# Fitting a minibinder to a Pseudomonas tail tube protein

The site on this Pseudomonas tail tube protein poses a mixed chemical problem. Its strands offer small side chains interspersed with aromatic rings, while its loops are rich in glycine and serine. A binder must cover the nonpolar patches without stranding polar groups away from water. The binder here has 69 residues. All structures and effects on binding are computed predictions, not laboratory measurements.

Target: MTGEQEILMNDSTPNFTPEDFKAARSSVKAGLNRAEIHYTLGDKPFDFITDGVSGGSSQTLIFEGTGVATAWRYPGGLKEGSNSFLFKQLLNAVFYASSFDTYTQVLEGRLDVGVKITQDADEETAEITGTITDAEFGKVTDEGDVPSTVTVNGTFTYFVSAPL

Starting binder: YNSDGVEAEYDEDENELSLEIDGEPVEIESFESKTENGIDLFLLTIDGERYFLAIQPDGSVIFFRLLPQ

Predicted complex (target, then binder):
């Protein structure tokens, strides 16, 4: 079953819809992808630089060697230029710390995503640059030994290409 | 590293999880599950590697490989 439902825009017509990203589904370009993420798990700060960035209709950041990751889905799509979200507007946003220490409740934060489109003879490339400002995730559980929140700040850059 | 092209269904009554990547069925060797905030969460093993999967009530998924610590 390969049917994906088309998404119609209500307020604006972005250059890149989820359908456009799904058609692209290009892998990350080696050597240019980068994320620099600063997160605080409870009161403990962590700094991480990774090239484990991928995206399309969703976003994934994987922090090698730690087992930590975060991911979300964009509502609607991304337009060329500036896209601004409250983190609460993102779909399925999670922060994964370990085992089932998953933070599924978005409490605070902003996400600003810039999309720059370039084209050569054979393909169109979108450069996506994100800035995470004071994203805060919470847990529903009341388990006492794990932190109840995680706060995330940082930047990421990745590339998506589609043939013309 | 992203969730595009991943489809999953969880049969809670039979405790059966099915997964397709780019239309190809994937054999799940084992999984553990938990429901939190209305989301079904899974830690699963495919071909010796560990993955995280979250299934929303509307069927949409977040899926990524867990790297060893």
């Amino acid at each position: 079953m390969t049917g994906e439902q088309e998404i119609l825009m209500n307020d604006s017509t972005p250059n890149f819809t989820p359908e456009d990203f799904k058609a692209a589904r290009s892998s990350v370009k080696a050597g240019l992808n980068r994320a620099e993420i600063h997160y605080t798990l409870g009161d403990k700060p962590f700094d991480f630089i990774t090239d484990g960035v991928s995206g399309g209709s969703s976003q994934t950041l994987i922090f090698e060697g730690t087992g930590v990751a975060t991911a979300w889905r964009y509502p609607g799509g991304l337009k060329e230029g500036s896209n601004s979200f409250l983190f609460k507007q993102l779909l399925n946003a999670v922060f994964y710390a370990s085992s089932f220490d998953t933070y599924t409740q978005v409490l605070e934060g902003r996400l600003d995503v810039g999309v720059k489109i370039t084209q050569d003879a054979d393909e169109e490339t979108a450069e996506i640059t994100g800035t995470i400002t004071d994203a805060e995730f919470g847990k529903v559980t009341d388990e006492g030994d794990v932190p109840s929140t995680v706060t995330v700040n940082g930047t990421f850059t990745y590339f998506v290409s589609a043939p013309l | 590293y992203n969730s595009d092209g991943v489809e999953a269904e969880y049969d809670e009554d039979e405790n059966e999880l099915s997964l397709e990547i780019d239309g190809e069925p994937v054999e799940i060797e084992s999984f553990e599950s938990k429901t939190e905030n209305g989301i079904d969460l899974f830690l699963l093993t495919i071909d010796g590697e560990r993955y995280f999967l979250a299934i929303q009530p509307d069927g949409s998924v977040i899926f990524f490989r867990l790297l060893p610590q």

## The rim and the terminal loops

Problem 1. Binder Q56, on strand 5, rests against and hydrogen bonds to target N92, while binder L66 touches target Y96. What does Q56Y/L66I do?

Solution. It is predicted to strengthen binding greatly, and both edits are kept. Y56 lies against N92 and bonds to its backbone, and I66 still meets Y96. The ring may offer a broader, stiffer contact, though neither edit is tested alone.

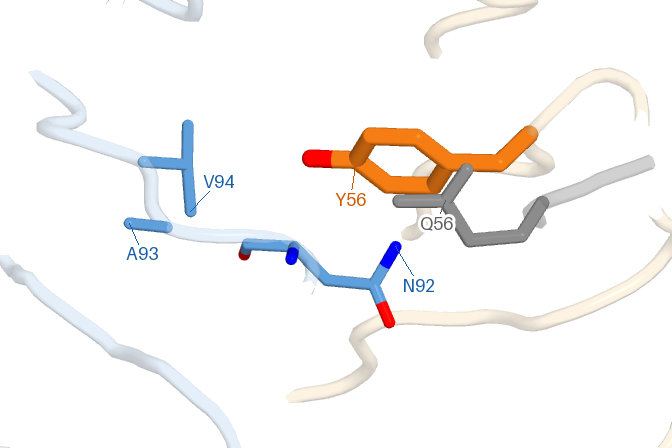
Q56Y beside target N92, A93 and V94, with the old side chain gray, the new one orange and the target's residues blue. These views use one predicted model apiece and draw its polar contacts as dashes; the text goes by what most predictions agree on, which may be fewer bonds.

Problem 2. In the best design so far, binder Y1 has no stable contact and L67, in the C-terminal loop, touches target F63. How does Y1Q/L67E fare?

Solution. Binding is predicted to strengthen, so both edits carry forward. Q1 stays free and E67 meets target I62. Polar groups may suit these ends, but the contacts offer no clear explanation.

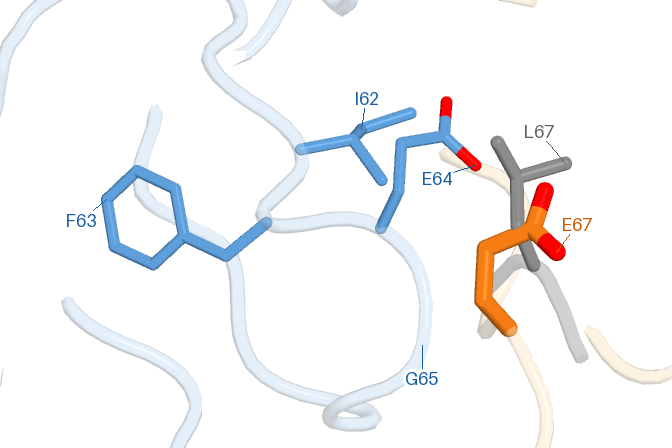
L67E near target I62, F63, E64 and G65.

## The central strands

Problem 3. Binder E36 grazes target T102 and V140. On strand 6, binder I62 contacts target A71, W72, R73, N92 and V94, while F64 covers target T60, A69, A71 and Y96. What follows from E36A/I62L/F64H?

Solution. The edits are predicted to weaken binding greatly, leaving no reliable pose. Polar histidine may cover the small alanines poorly, and leucine branches differently from isoleucine.

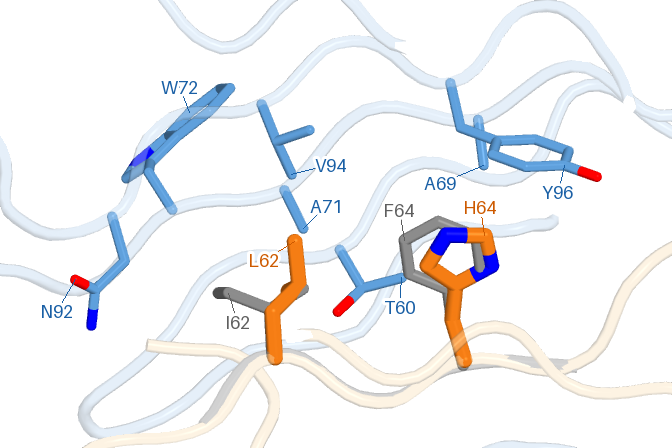
F64H and I62L laid onto the earlier pose, near target A69, A71, V94 and Y96.

Problem 4. Binder L43 (strand 4) touches target Y96, S99 and F100, F52 (strand 5) touches target V94, Y96 and T102, and R65 (strand 6) brushes target I62. What about L43V/F52H/R65I?

Solution. Predicted binding weakens sharply. The pose shifts, V43 loses Y96, H52 trades V94 and T102 for S99, and I65 remains marginal. Smaller side chains probably cover this patch less well.

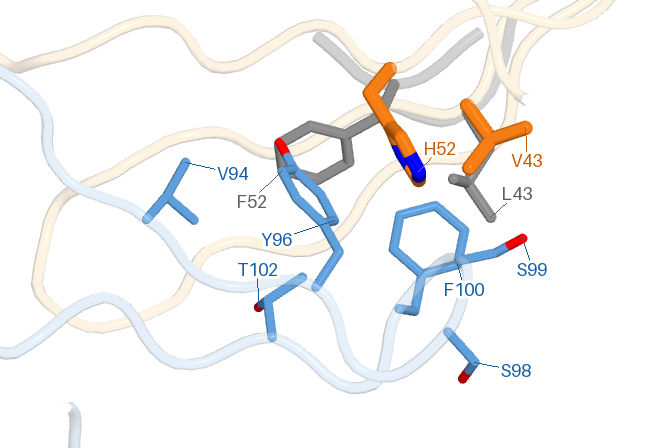
F52H and L43V near target V94, Y96, S99 and F100.

Problem 5. Binder K34, on strand 3, leans on target F100, and F52 sits against target Y96 and its neighbors. What does K34A/F52R do?

Solution. It is predicted to weaken binding severely, and the binder has no dependable placement. Alanine shortens the reach toward F100, and arginine may bring charge into a spot suited to a neutral ring.

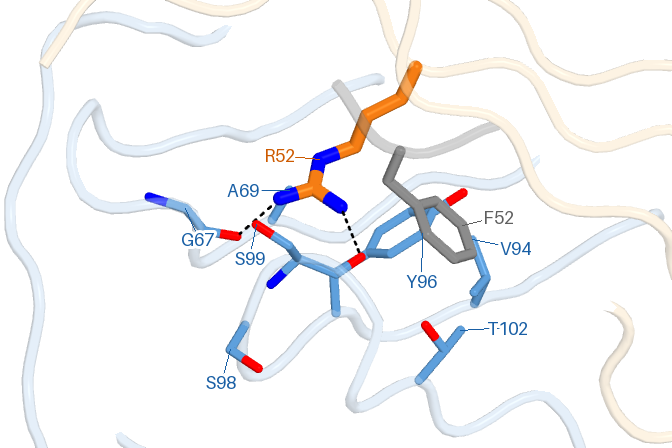
F52R near target V94, Y96 and T102.

## The C-terminal loop and adjoining strands

Problem 6. Binder L41, on strand 4, touches target F100. Binder E67 meets target I62, and P68 skims target G65 and T66. How does L41E/E67T/P68R compare?

Solution. It is predicted to strengthen binding and becomes the best design so far. E41 keeps F100 and hydrogen bonds to target T102. T67 bonds to the target backbone at G65, T66 and G67, while R68 makes little contact. Binder R65 gains a salt bridge to target E64. Removing proline may let the tail pair with this loop, though the edits cannot be credited separately.

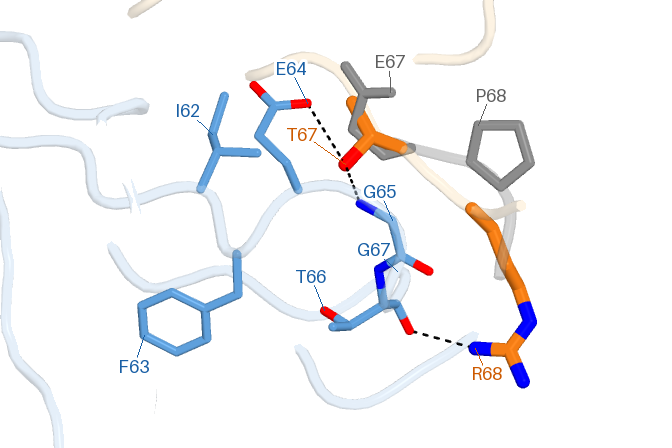
E67T and P68R beside target E64, G65, T66 and G67.

Problem 7. Binder F52 and F64 both touch target Y96, and S60, on strand 6, hydrogen bonds to target N92. What comes of F52Q/S60D/F64N?

Solution. A large weakening of binding is predicted, with no trustworthy pose. Replacing both rings with amides probably strips away too much nonpolar surface.

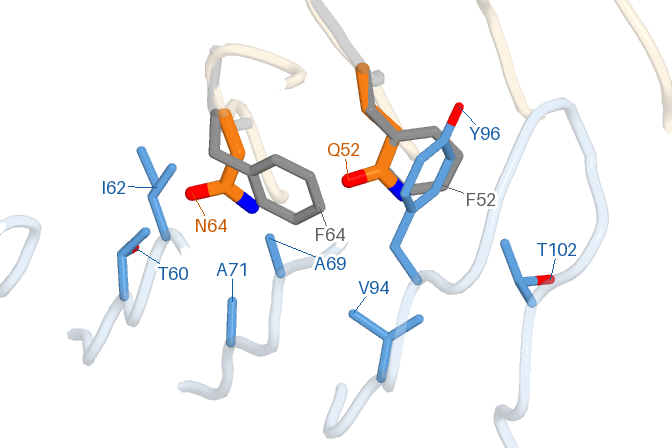
F64N and F52Q laid onto the earlier pose, near target A69, A71, Y96 and T102.

Problem 8. Binder Y56 bonds to the backbone of target N92, and binder I62 touches target A71, W72, N92 and V94. What does Y56F/I62L do?

Solution. Binding is predicted to weaken greatly. The pose moves, and F56, lacking a hydroxyl, loses the bond while touching N92 and V94. L62 now meets target I62, A71 and Y96. The hydroxyl, isoleucine's shape or both may hold the binder in register.

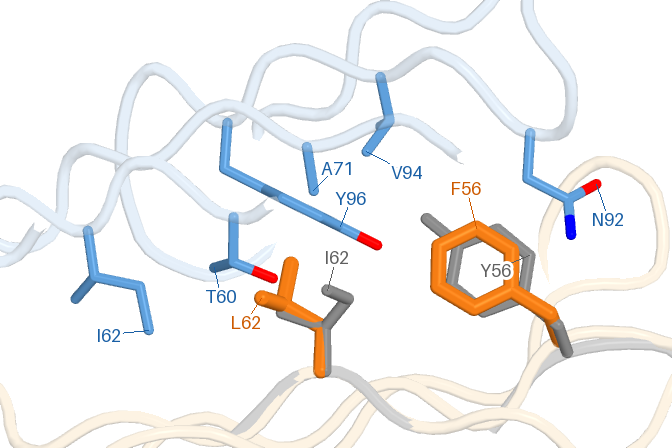
I62L and Y56F near target A71, N92, V94 and Y96, with the old binder laid onto the new pose.

Problem 9. Binder E41 reaches target F100 and T102, and F64 covers target A69 and A71. How does E41D/F64E fare?

Solution. The pair is predicted to weaken binding greatly, and no pose is convincing. Burying a carboxylate against alanines is likely costly, and aspartate may fall short of T102.

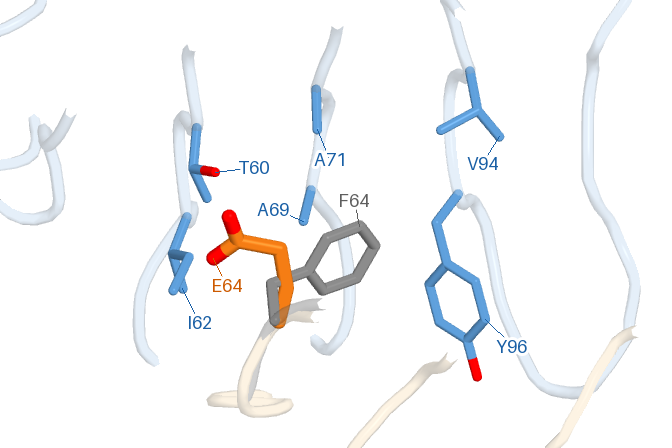
F64E laid onto the earlier pose, near target T60, A69, A71 and Y96.

## The N-terminal loop and the sheet face

Problem 10. Binder D4 hydrogen bonds to both the side chains and backbone of target S57 and S58. Binder S60 bonds to target N92, and R65 pairs with target E64. What about D4Y/S60A/R65Q?

Solution. Predicted binding weakens drastically, and the placement becomes uncertain. Each edit alters a polar link, and bulky tyrosine probably cannot mimic a carboxylate nestled among serines.

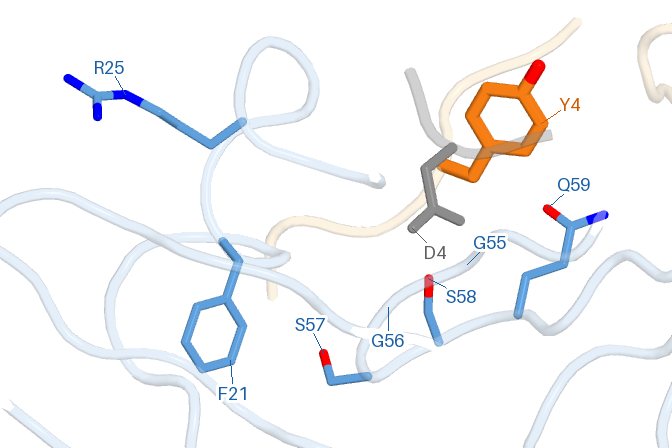
D4Y near target R25, G56, S57 and S58.

Problem 11. Binder I62 sits by target A71 and V94, R65 pairs with target E64, and Q69 bonds backbone to backbone with target G65. What does I62R/R65Y/Q69I do?

Solution. It is predicted to weaken binding greatly, without a reliable pose. Arginine seems ill suited to the compact, largely nonpolar spot at 62, and tyrosine cannot form the salt bridge.

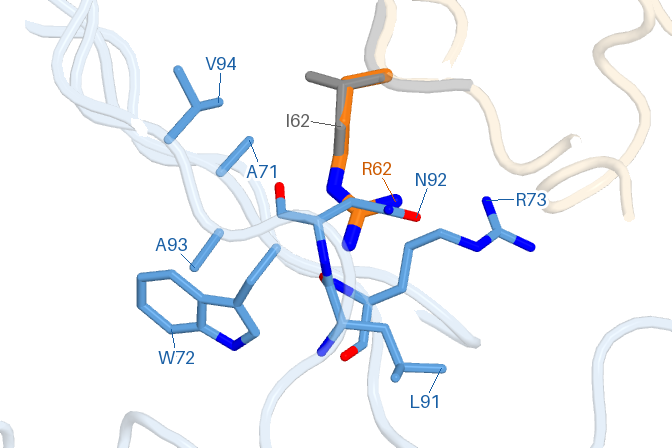
I62R laid onto the earlier pose, near target A71, W72, N92 and V94.

Problem 12. Binder K34 touches target F100, F64 covers target T60, A69, A71 and Y96, and R65 pairs with target E64. What follows from K34M/F64Y/R65Y?

Solution. Binding is predicted to weaken sharply, with no settled pose. Even a hydroxyl may be unwelcome at 64, although losing the charges at 34 and 65 could also be responsible.

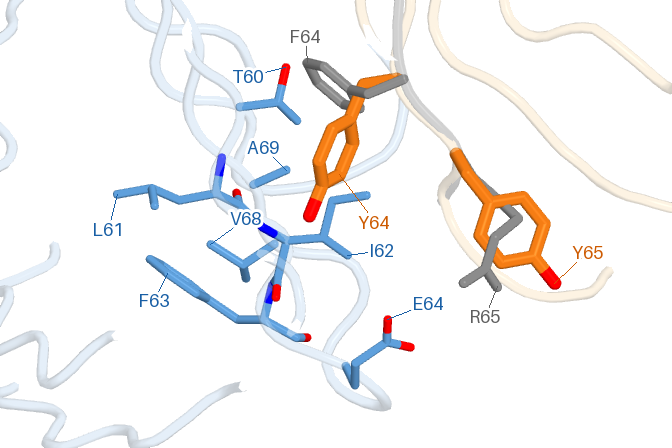
F64Y and R65Y laid onto the earlier pose, near target T60, I62, E64 and A69.

Problem 13. Binder E32 (strand 3), E41 and L43 all touch target F100, and E41 also bonds to target T102. How does E32D/E41K/L43N compare?

Solution. It is predicted to weaken binding greatly. The pose shifts, although all three still touch F100, K41 bonds to T102, and N43 bonds to target Y96 and S99. These bonds apparently do not make up for the reversed charge or the loss of leucine's nonpolar surface.

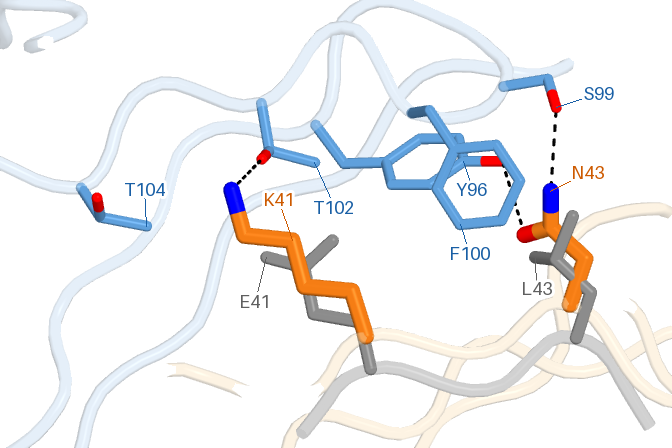
L43N and E41K near target Y96, S99, F100 and T102.

Problem 14. Binder D4 grips the target's S57 and S58, I66 touches target Y96, and Q69 bonds to target G65. What does D4N/I66M/Q69A do?

Solution. A steep weakening of binding is predicted, and no pose is credible. Asparagine keeps aspartate's size but swaps a hydrogen bond acceptor for a donor, which may suit the serines poorly. The other edits could contribute.

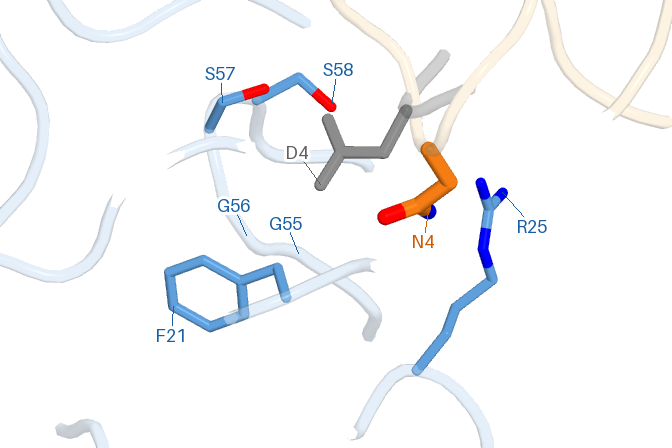
D4N laid onto the earlier pose, near target R25, G56, S57 and S58.

Problem 15. Binder E41 bonds to target T102 and S60 to target N92, while G59, on strand 6, has no lasting contact. What about E41A/G59D/S60N?

Solution. This is predicted to weaken binding greatly. A41 touches only F100, N60 leaves N92 for target R73, and D59 finds no partner. The lost hydrogen bonds are a plausible cause.

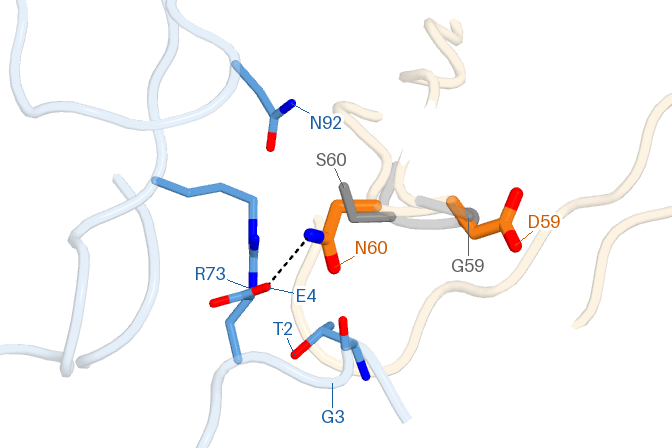
S60N and G59D near target R73 and N92.

Problem 16. Binder N2 hydrogen bonds to target S54, and S3 grazes target S58, T60 and R73. How does N2Y/S3L fare?

Solution. Predicted binding weakens by a wide margin. Y2 has no stable contact, L3 rests on S58, and binder D4 loses its bonds to S58. Larger neighbors probably disturb the aspartate's seating.

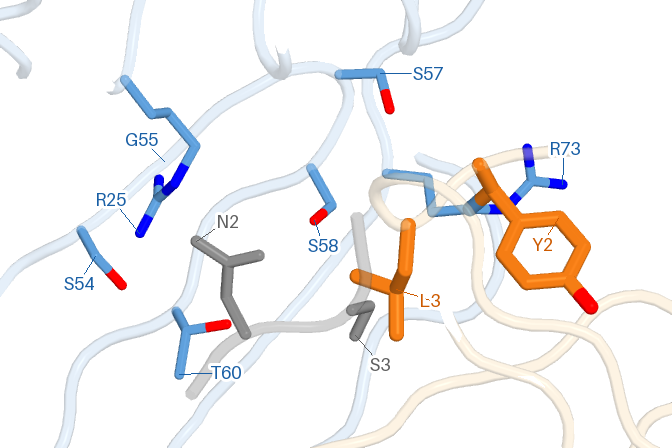
S3L and N2Y near target S54, S57, S58 and T60.

Problem 17. Binder D4 nestles against target G56, S57 and S58, and I39, on strand 4, touches target T104. What comes of D4E/I39E?

Solution. The edits are predicted to weaken binding greatly, leaving the pose unresolved. Glutamate keeps the charge at 4 but may overreach, while at 39 it replaces a nonpolar contact.

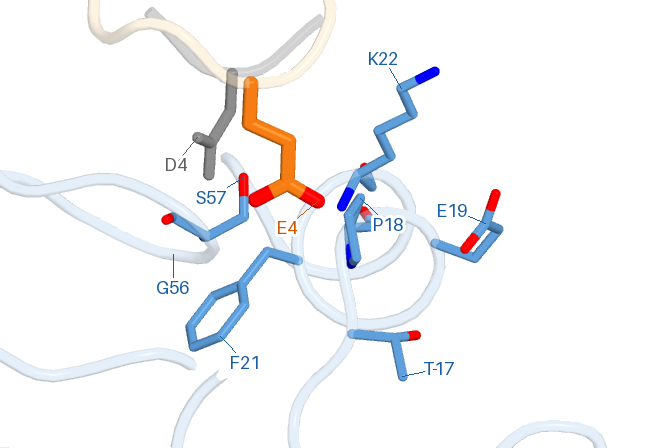
D4E laid onto the earlier pose, near target F21, K22, G56 and S57.

## The whole interface

Design 6 is the best overall. It carries Y1Q/L41E/Q56Y/L66I/L67T/P68R, has a confidently modelled interface, and is predicted to bind far more strongly than the start.

Final binder: QNSDGVEAEYDEDENELSLEIDGEPVEIESFESKTENGIDEFLLTIDGERYFLAIYPDGSVIFFRITRQ

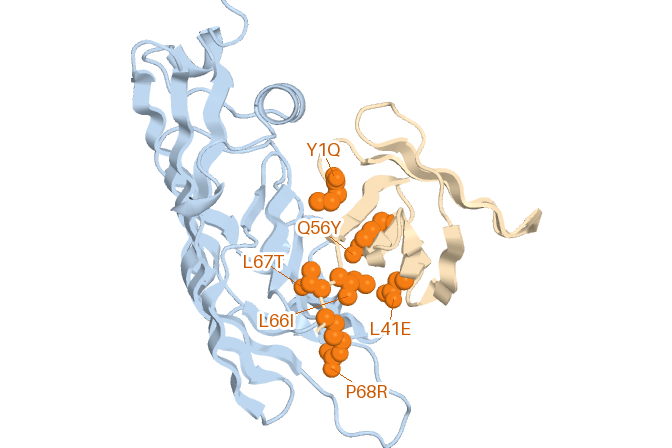
The final complex, with the target pale blue, the binder pale orange and side chains that differ from the start as orange spheres.

Because edits always come in groups, each single preference is an inference. The predictions favor a nonpolar center: binder F52 and F64 against target Y96, isoleucine at 62 over target A71 and V94, and L43, I39 and I66 nearby. Around it they favor well-fitted polar groups: binder N2 at target S54, D4 at target S57 and S58, E41 at target T102, Y56 and S60 at target N92, and R65 at target E64. They also favor a tail that pairs its backbone with target G65 to G67.

The predictions argue against polar or charged replacements at binder positions 43, 52, 62 and 64, and against bulk at 2 and 3. Even close substitutes, such as leucine at 62, tyrosine at 64, or asparagine or glutamate at 4, appear only in designs predicted to bind much more weakly.